# Side-chain replacements in a minibinder against an RMI1 N-terminal domain protein

A tryptophan on a target helix is the most distinctive residue of the site considered here, lying among alanines, leucines and glutamates next to a glycine-containing loop. The target is a RecQ mediated genome instability protein 1 (RMI1) N-terminal domain-containing protein from Saprolegniaceae.

The target sequence, possibly a single domain, is: MQGLSVSTTRKLFACQLVACQAIPESRSKYTYRGVDLTRAWVQGVIVATEASPQRIALDDGTGIIWVHVENVLKNTRSLSLPIGAYVMVIGPPTGREMLQAHQVMPLSVGREALWWLEVAEYWHLLVPPVIELE

The starting minibinder, of 67 residues, is: MRTREERQKAIFYAAMDIYVEIRRKALGLDGDEDVDAALSRLFFAFMAPFFKAEGLPRILREAEAEA

Folding the sequences together gives this model.
Amino acid sequence: MQGLSVSTTRKLFACQLVACQAIPESRSKYTYRGVDLTRAWVQGVIVATEASPQRIALDDGTGIIWVHVENVLKNTRSLSLPIGAYVMVIGPPTGREMLQAHQVMPLSVGREALWWLEVAEYWHLLVPPVIELE
Amino acid sequence: MRTREERQKAIFYAAMDIYVEIRRKALGLDGDEDVDAALSRLFFAFMAPFFKAEGLPRILREAEAEA
Repeated sequence: MQGLSVSTTRKLFACQLVACQAIPESRSKYTYRGVDLTRAWVQGVIVATEASPQRIALDDGTGIIWVHVENVLKNTRSLSLPIGAYVMVIGPPTGREMLQAHQVMPLSVGREALWWLEVAEYWHLLVPPVIELE
Repeated sequence: MRTREERQKAIFYAAMDIYVEIRRKALGLDGDEDVDAALSRLFFAFMAPFFKAEGLPRILREAEAEA
């Protein structure tokens, strides 16, 4: 039973977002291995912040991506995103290294290693390996 | 974890430990060095596609060579 693609959120490593392909005829559409990335779910440690525009850099051990957080911070006044925090981000890609955050949630320290397994498992189930030698 | 490479290696081995524990429990196996080694090799295979496609760090290549 295939999961529905209509509003599916895709678990991603940062390196996968860096490697995705833009679909120019569709203004904000990106794909990775033929899978539409309508909404991405990433988790990582905040390693840098910028104020104008308000962005955070997330490092999950596989790469670094940037996340626009202005709208989330405006809509959730109690949310704090300091360097060193481990966070979950859900939102559409807006570039090959960029997400527009619709949701940001701080997570407990130590969930980082489990996330690697969750993303890997997700992609193994979503895109079965192609039988290629080499 | 001073460098990004050191942090990446730490995450990799932490993930491997979790993977081995989960798979050992699912298979109903007790702690056994031979079982743990076999499950570690499965973890390398589990992660390997992401290294080939995404250029993940050479840490997996080094870990594979050591295992």

All structures and binding outcomes described here are computed predictions rather than measurements.

In the starting design, the binder's first helix crosses that tryptophan, Trp116, and reaches the target's Asp59 and Gly61. Its second helix covers the target's Leu117, Ala120 and His124, and its third approaches the target's Cys15 and Tyr32. Each candidate carries replacements in the binder and is compared with the template, the best design up to that point.

## 1. E33D and V35E

The binder's Glu33 and Val35 lie in the second helix and make no lasting contact with the target. The prediction for E33D with V35E is probably no real difference in affinity. Neither new side chain engages the target, which may explain the indifference, and the starting design remains the template.

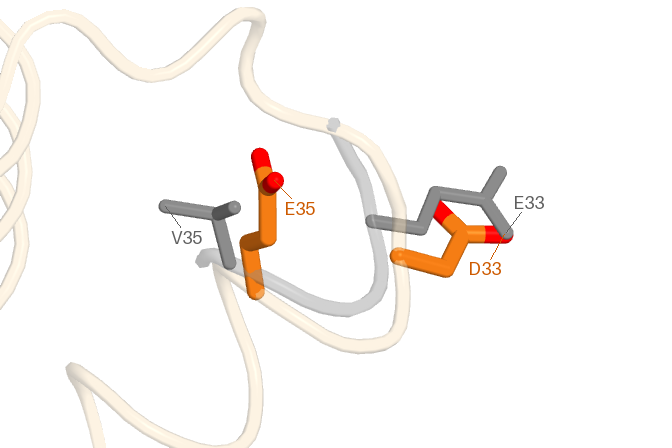
E33D and V35E are shown with old side chains in gray and new ones in orange; target residues, blue in other close-ups, are too distant to be drawn. The close-ups each come from a single predicted structure, whose polar contacts are dashed; the text follows the consensus of the predictions, so the two can differ.

## 2. A53D and A67L

Both binder alanines sit in loops, Ala53 grazing the target's Arg33 and Ala67 having no regular partner. Together, A53D and A67L are predicted to help binding, and both enter the template. Neither new residue holds a steady contact, so the contacts do not explain the gain, and neither replacement can be credited alone.

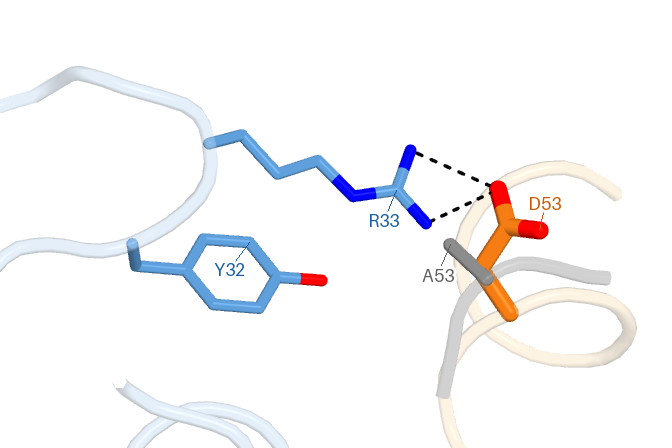
A53D is shown with the target's Tyr32 and Arg33.

## 3. F50N

Phe50, in the binder's second helix, rests against the target's Phe13, Ala120, Trp123 and His124. The computed effect of F50N on binding is unfavorable. Asn50 keeps only Phe13 and Ala120, and the backbone hydrogen bond between binder Phe46 and target His124 disappears. A small polar amide probably fills this largely aromatic pocket poorly, and Phe50 is retained.

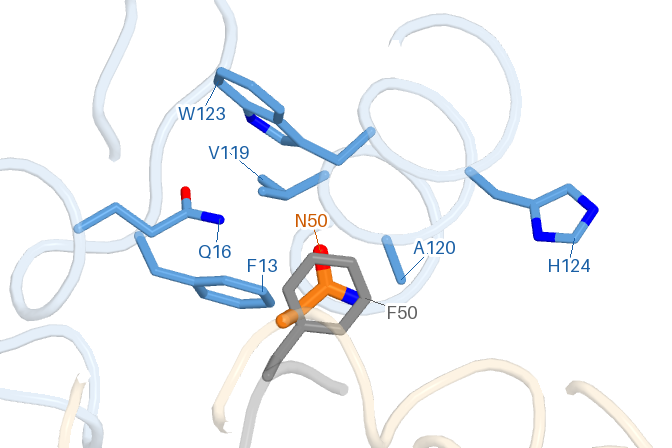
F50N is shown with the target's Phe13, Gln16, Val119, Ala120, Trp123 and His124.

## 4. I11M, I18L and F51Y

In the binder's first helix, Ile11 meets the target's Glu112 and Trp116, and Ile18 meets Ala113 and Leu117. The binder's loop residue Phe51 also touches Trp116. The three replacements read as a large predicted loss in affinity, and the template stands. The candidate cannot be placed reliably on the target. Even conservative exchanges may disturb a close fit, although the responsible one is unknown.

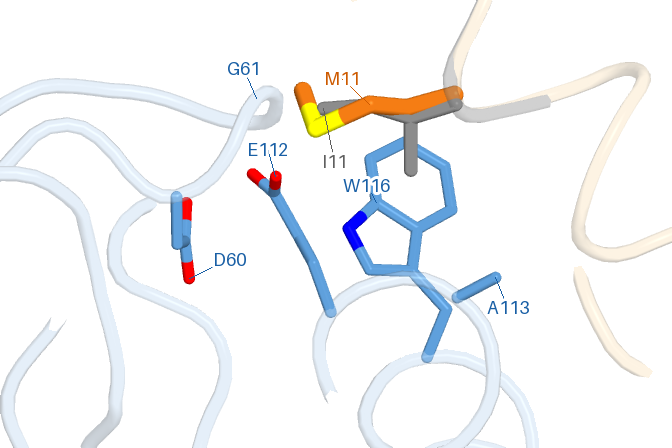
I11M is shown with the target's Asp60, Gly61, Glu112, Ala113 and Trp116.

## 5. Q8W, F43V and D53Q

Gln8, in the binder's first helix, hydrogen bonds to the backbone of target Gly61. Binder Phe43, in the second helix, leans on target Leu117, while Asp53 has no steady partner. The combined change is modelled as neutral for binding and is not kept.

The binder shifts, with Trp8 against the target's Phe13, Cys15 and Thr62, Gln53 hydrogen bonded to Tyr32, and Val43 scarcely reaching Leu117. Binder Arg7 loses its salt bridge to target Glu112 and its hydrogen bond to the Asp59 backbone, so gains and losses plausibly cancel.

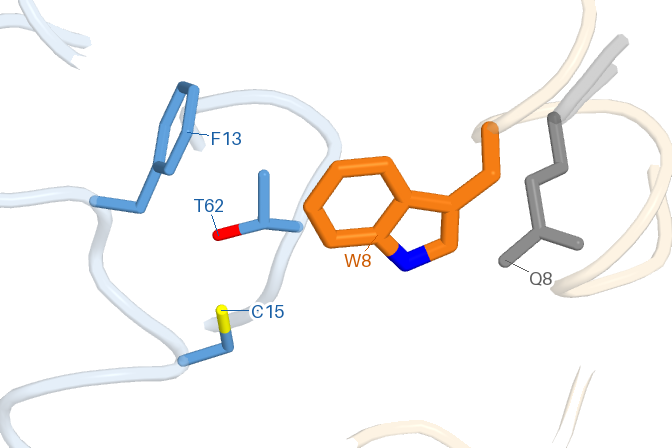
Q8W is shown with the target's Phe13, Cys15 and Thr62, the old binder laid onto the new pose.

## 6. D53N

The binder's loop residue Asp53 has no persistent target contact. The predicted effect of D53N on binding is null. Asn53 is equally unengaged, suggesting that a negative charge matters little here, and the template keeps Asp53.

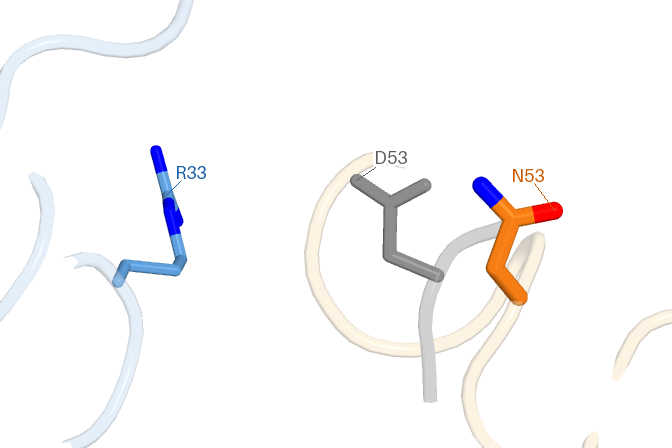
D53N is shown with the target's Arg33.

## 7. F46V and E54Q

Phe46, in the binder's second helix, covers the target's Ala120, Glu121 and His124. Glu54, in its third helix, has no stable contact in this template. F46V with E54Q probably makes no real difference to computed affinity, and neither is retained. Val46 only brushes Ala120, and Gln54 lightly touches the target's Cys15 and Thr62. The ring at position 46 thus seems dispensable, unless Gln54 offsets its loss.

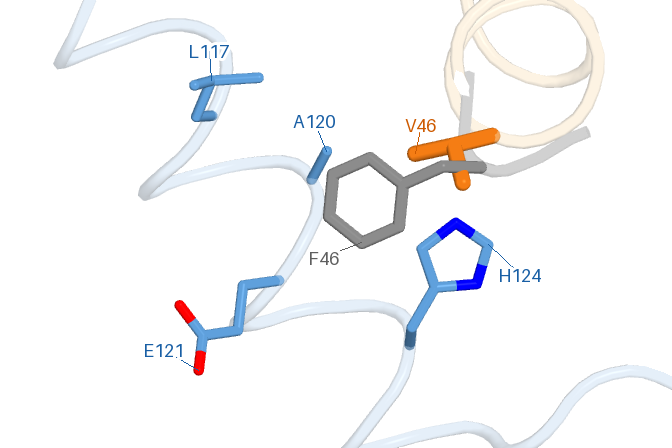
F46V is shown with the target's Leu117, Ala120, Glu121 and His124.

## 8. Q8T, F46L and D53S

Binder Gln8 bonds to the backbone of target Gly61, Phe46 spans the target's Ala120, Glu121 and His124, and Asp53 is free. This change is expected to help binding, and all three replacements join the template.

Thr8 preserves the hydrogen bond and also reaches target Trp116, Leu46 keeps the phenylalanine's contacts, and Ser53 grazes target Thr62. Threonine, offering both a hydroxyl and a methyl group, may suit a position between a backbone and an aromatic ring, but its contribution is not isolated.

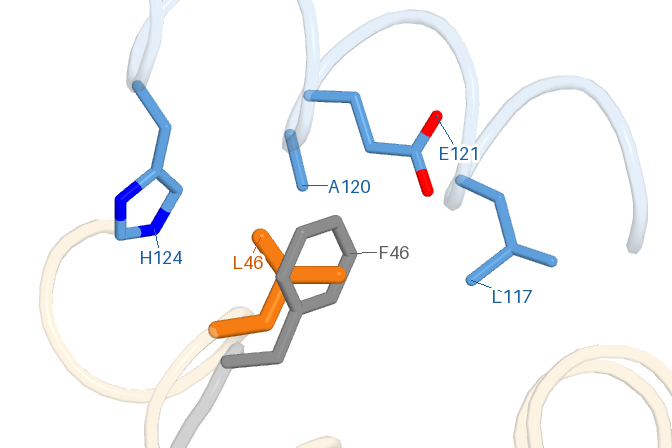
F46L is shown with the target's Leu117, Ala120, Glu121 and His124.

## 9. F12Y

Phe12, in the binder's first helix, lies against target Trp116. The modelled effect of F12Y on binding is unfavorable, so Phe12 stays. Tyr12 touches the same tryptophan, leaving the loss unexplained by contacts. One possibility is that its hydroxyl sheds water without finding a partner.

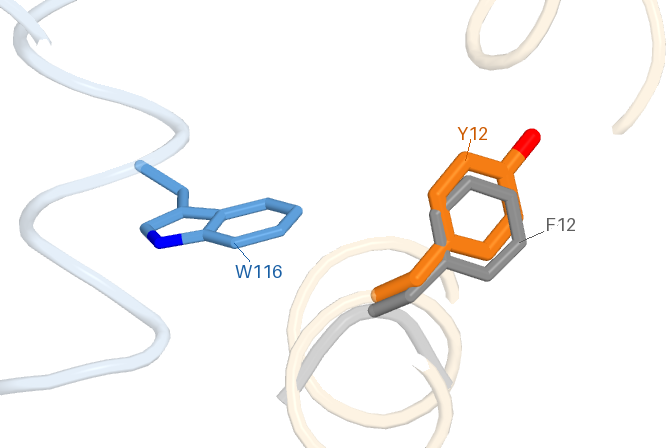
F12Y is shown with the target's Trp116.

## 10. A14I

Ala14, in the binder's first helix, just reaches target Ala113. The prediction for A14I is a probable loss in affinity, and the template is unchanged. Ile14 presses on Ala113, but despite some added contacts elsewhere, binder Arg4 leaves target Ile64, and Arg7 loses target Val45 and its hydrogen bond to the Asp59 backbone. The extra bulk may nudge the helix out of position.

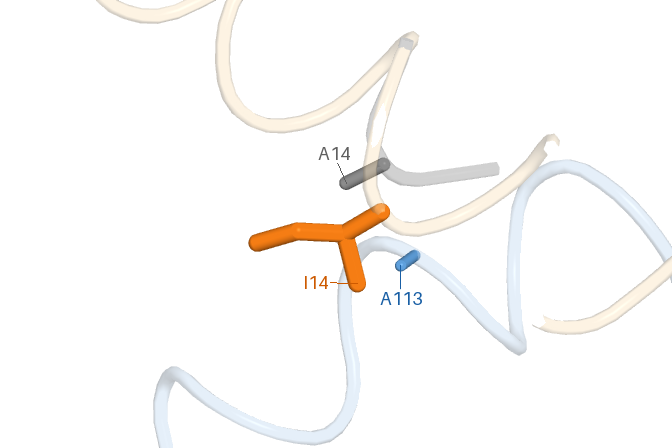
A14I is shown with the target's Ala113.

## 11. F50Y

Binder Phe50 now sits among the target's Phe13, Gln16, Ala120 and Trp123. The F50Y change is predicted to hurt binding and is set aside. Tyr50 gains target Cys15 but loses Trp123, and binder Arg7 no longer bonds to the backbone of target Asp59. Accommodating the hydroxyl probably displaces the ring.

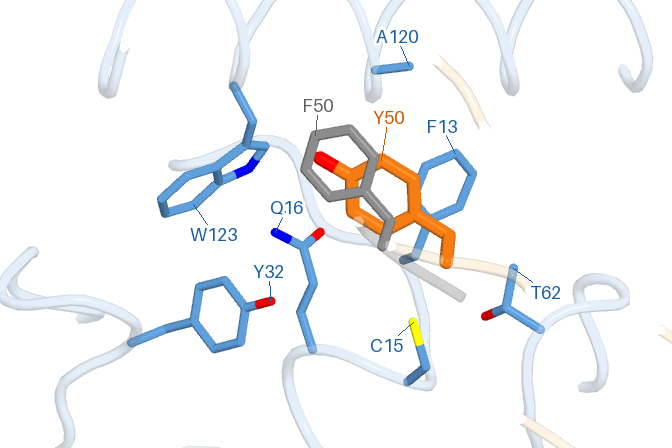
F50Y is shown with target residues including Phe13, Cys15, Gln16, Ala120 and Trp123.

## 12. Y19W and F50I

Tyr19, in the binder's first helix, contacts target Leu117, while Phe50 occupies its pocket. The computed effect of Y19W with F50I is unfavorable, and neither is carried forward. Trp19 still meets Leu117, but Ile50 loses target Ala120, although binder Glu54 gains a hydrogen bond to target Tyr32. A pocket preferring a flat, nonpolar ring would fit asparagine, tyrosine and isoleucine all faring worse, but Trp19 may contribute here.

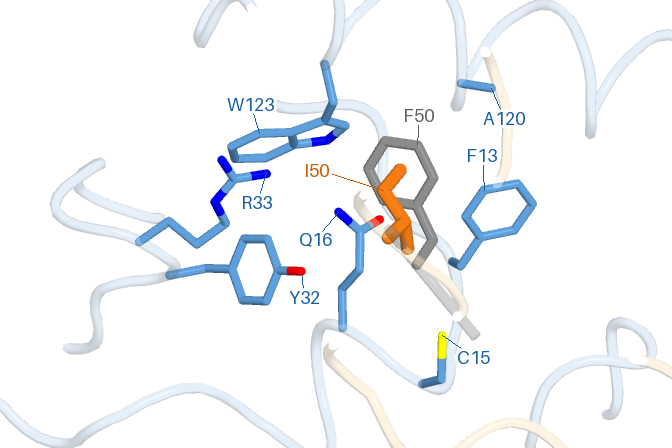
F50I is shown with target residues including Phe13, Gln16, Ala120 and Trp123.

## 13. T8R and L46R

Binder Thr8 contacts the target's Gly61 and Trp116, and Leu46 lies over the target's Ala120, Glu121 and His124. T8R with L46R reads as a large loss in predicted affinity, and the template stands. No dependable binding geometry emerges. Long, charged side chains may be costly to bury at these positions, though either arginine could be responsible.

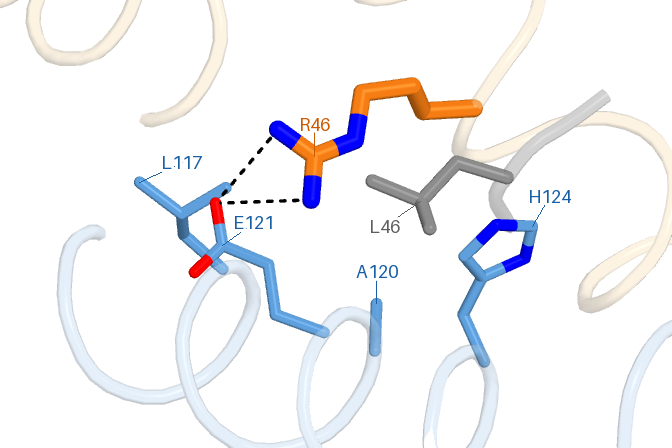
L46R is shown with the target's Leu117, Ala120, Glu121 and His124.

## 14. A14I, F43N and M47Y

Binder Ala14 grazes target Ala113. In the binder's second helix, Phe43 touches target Leu117, and Met47 touches the target's Phe13 and Trp116. The change is predicted to hurt binding severely and is discarded. The modelled complex is too uncertain for contacts to be assigned. A14I is already unfavorable alone, and a polar Asn43 or a bulky Tyr47 may further disrupt the nonpolar interface.

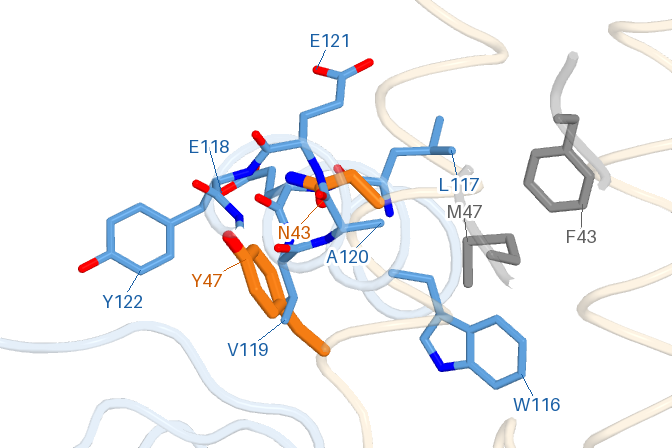
M47Y and F43N are shown with target residues Trp116 through Trp123, the candidate laid onto the earlier design's pose.

## 15. F51N

From a binder loop, Phe51 reaches the target's Thr62 and Trp116. The expected effect of F51N on binding is unfavorable, so Phe51 remains. Asn51 holds neither contact. Binder Leu56 now meets Trp116, but apparently cannot make up for the missing ring.

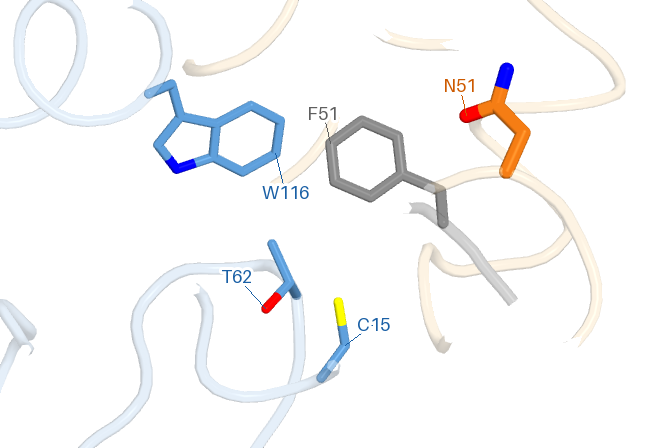
F51N is shown with the target's Cys15, Thr62 and Trp116.

## 16. P57K

Pro57, in the binder's third helix, has no sustained target contact. The prediction for P57K is a probable gain in affinity, and this candidate becomes the template. Lys57 has no steady partner either, so the contacts offer no explanation. Removing a proline may let the helix form more favorably.

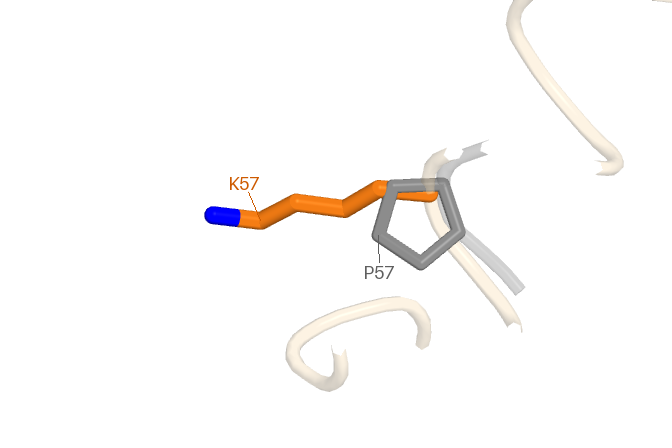
P57K is shown, with no target residue near enough to be drawn.

## 17. R7E, A15R and L46I

In the binder's first helix, Arg7 forms salt bridges with the target's Asp59 and Glu112, and Ala15 fits against Ala113 and Leu117. Binder Leu46 covers the target's Ala120, Glu121 and His124. The change is computed to hurt binding greatly and is not adopted. No trustworthy placement results. Glu7 would plausibly be repelled by the two acids, and Arg15 may not fit an alanine's space, but the three effects cannot be separated.

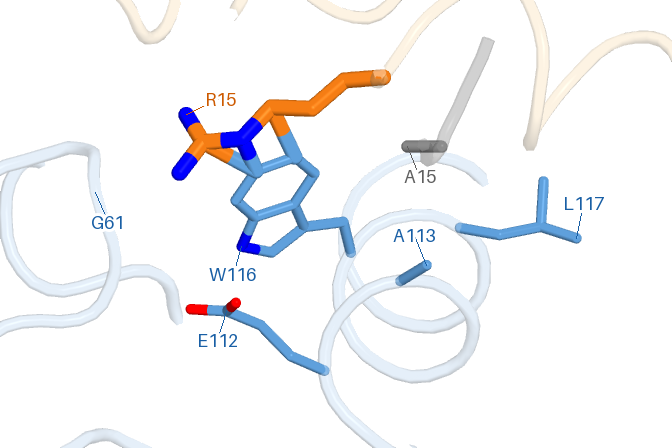
A15R is shown with the target's Gly61, Glu112, Ala113, Trp116 and Leu117.

## What the target asks of a binder

The best design overall is candidate 16, carrying Q8T, F46L, A53S, P57K and A67L relative to the start. It is predicted to bind far better than the starting design, and its interface is modelled with confidence.

Its sequence is: MRTREERTKAIFYAAMDIYVEIRRKALGLDGDEDVDAALSRLFFALMAPFFKSEGLKRILREAEAEL

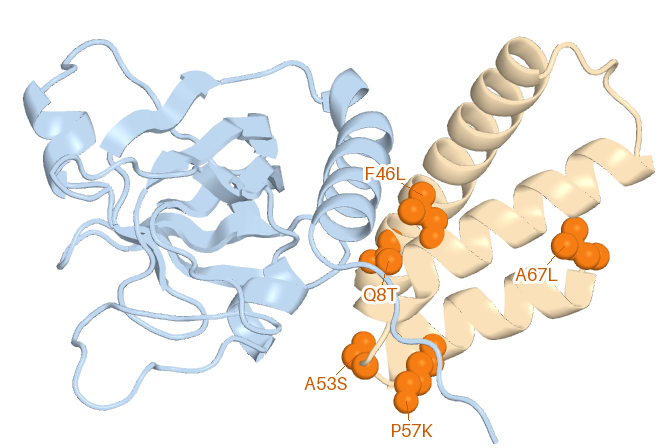
The whole final complex is shown with the target in pale blue, the binder in pale orange, and side chains differing from the start as orange spheres.

The predictions favor a largely nonpolar binder face fitted around the target's Trp116 and Leu117. The binder's Ile11, Phe12, Met47 and Phe51 surround the tryptophan, while its Ala15, Ile18, Tyr19 and Phe43 cover the leucine. Single replacements support phenylalanine at binder positions 12, 50 and 51, with Phe50 filling the pocket by the target's Phe13 and Trp123, and a small residue at position 14. Position 46 accepts a medium aliphatic side chain such as leucine.

At the polar edge, the favored design sets binder Arg4 and Arg7 against target Asp59, with Arg7 also reaching Glu112, and bonds Thr8 to the backbone of target Gly61. Outside the contact surface, lysine is preferred to proline at binder position 57.

The predictions argue against adding hydroxyls to the binder's rings at 12 and 50, placing small polar residues at 50 or 51, and adding bulk at 14. On the less specific evidence of combined replacements, they also discourage an acid at position 7 and arginine at 8, 15 or 46.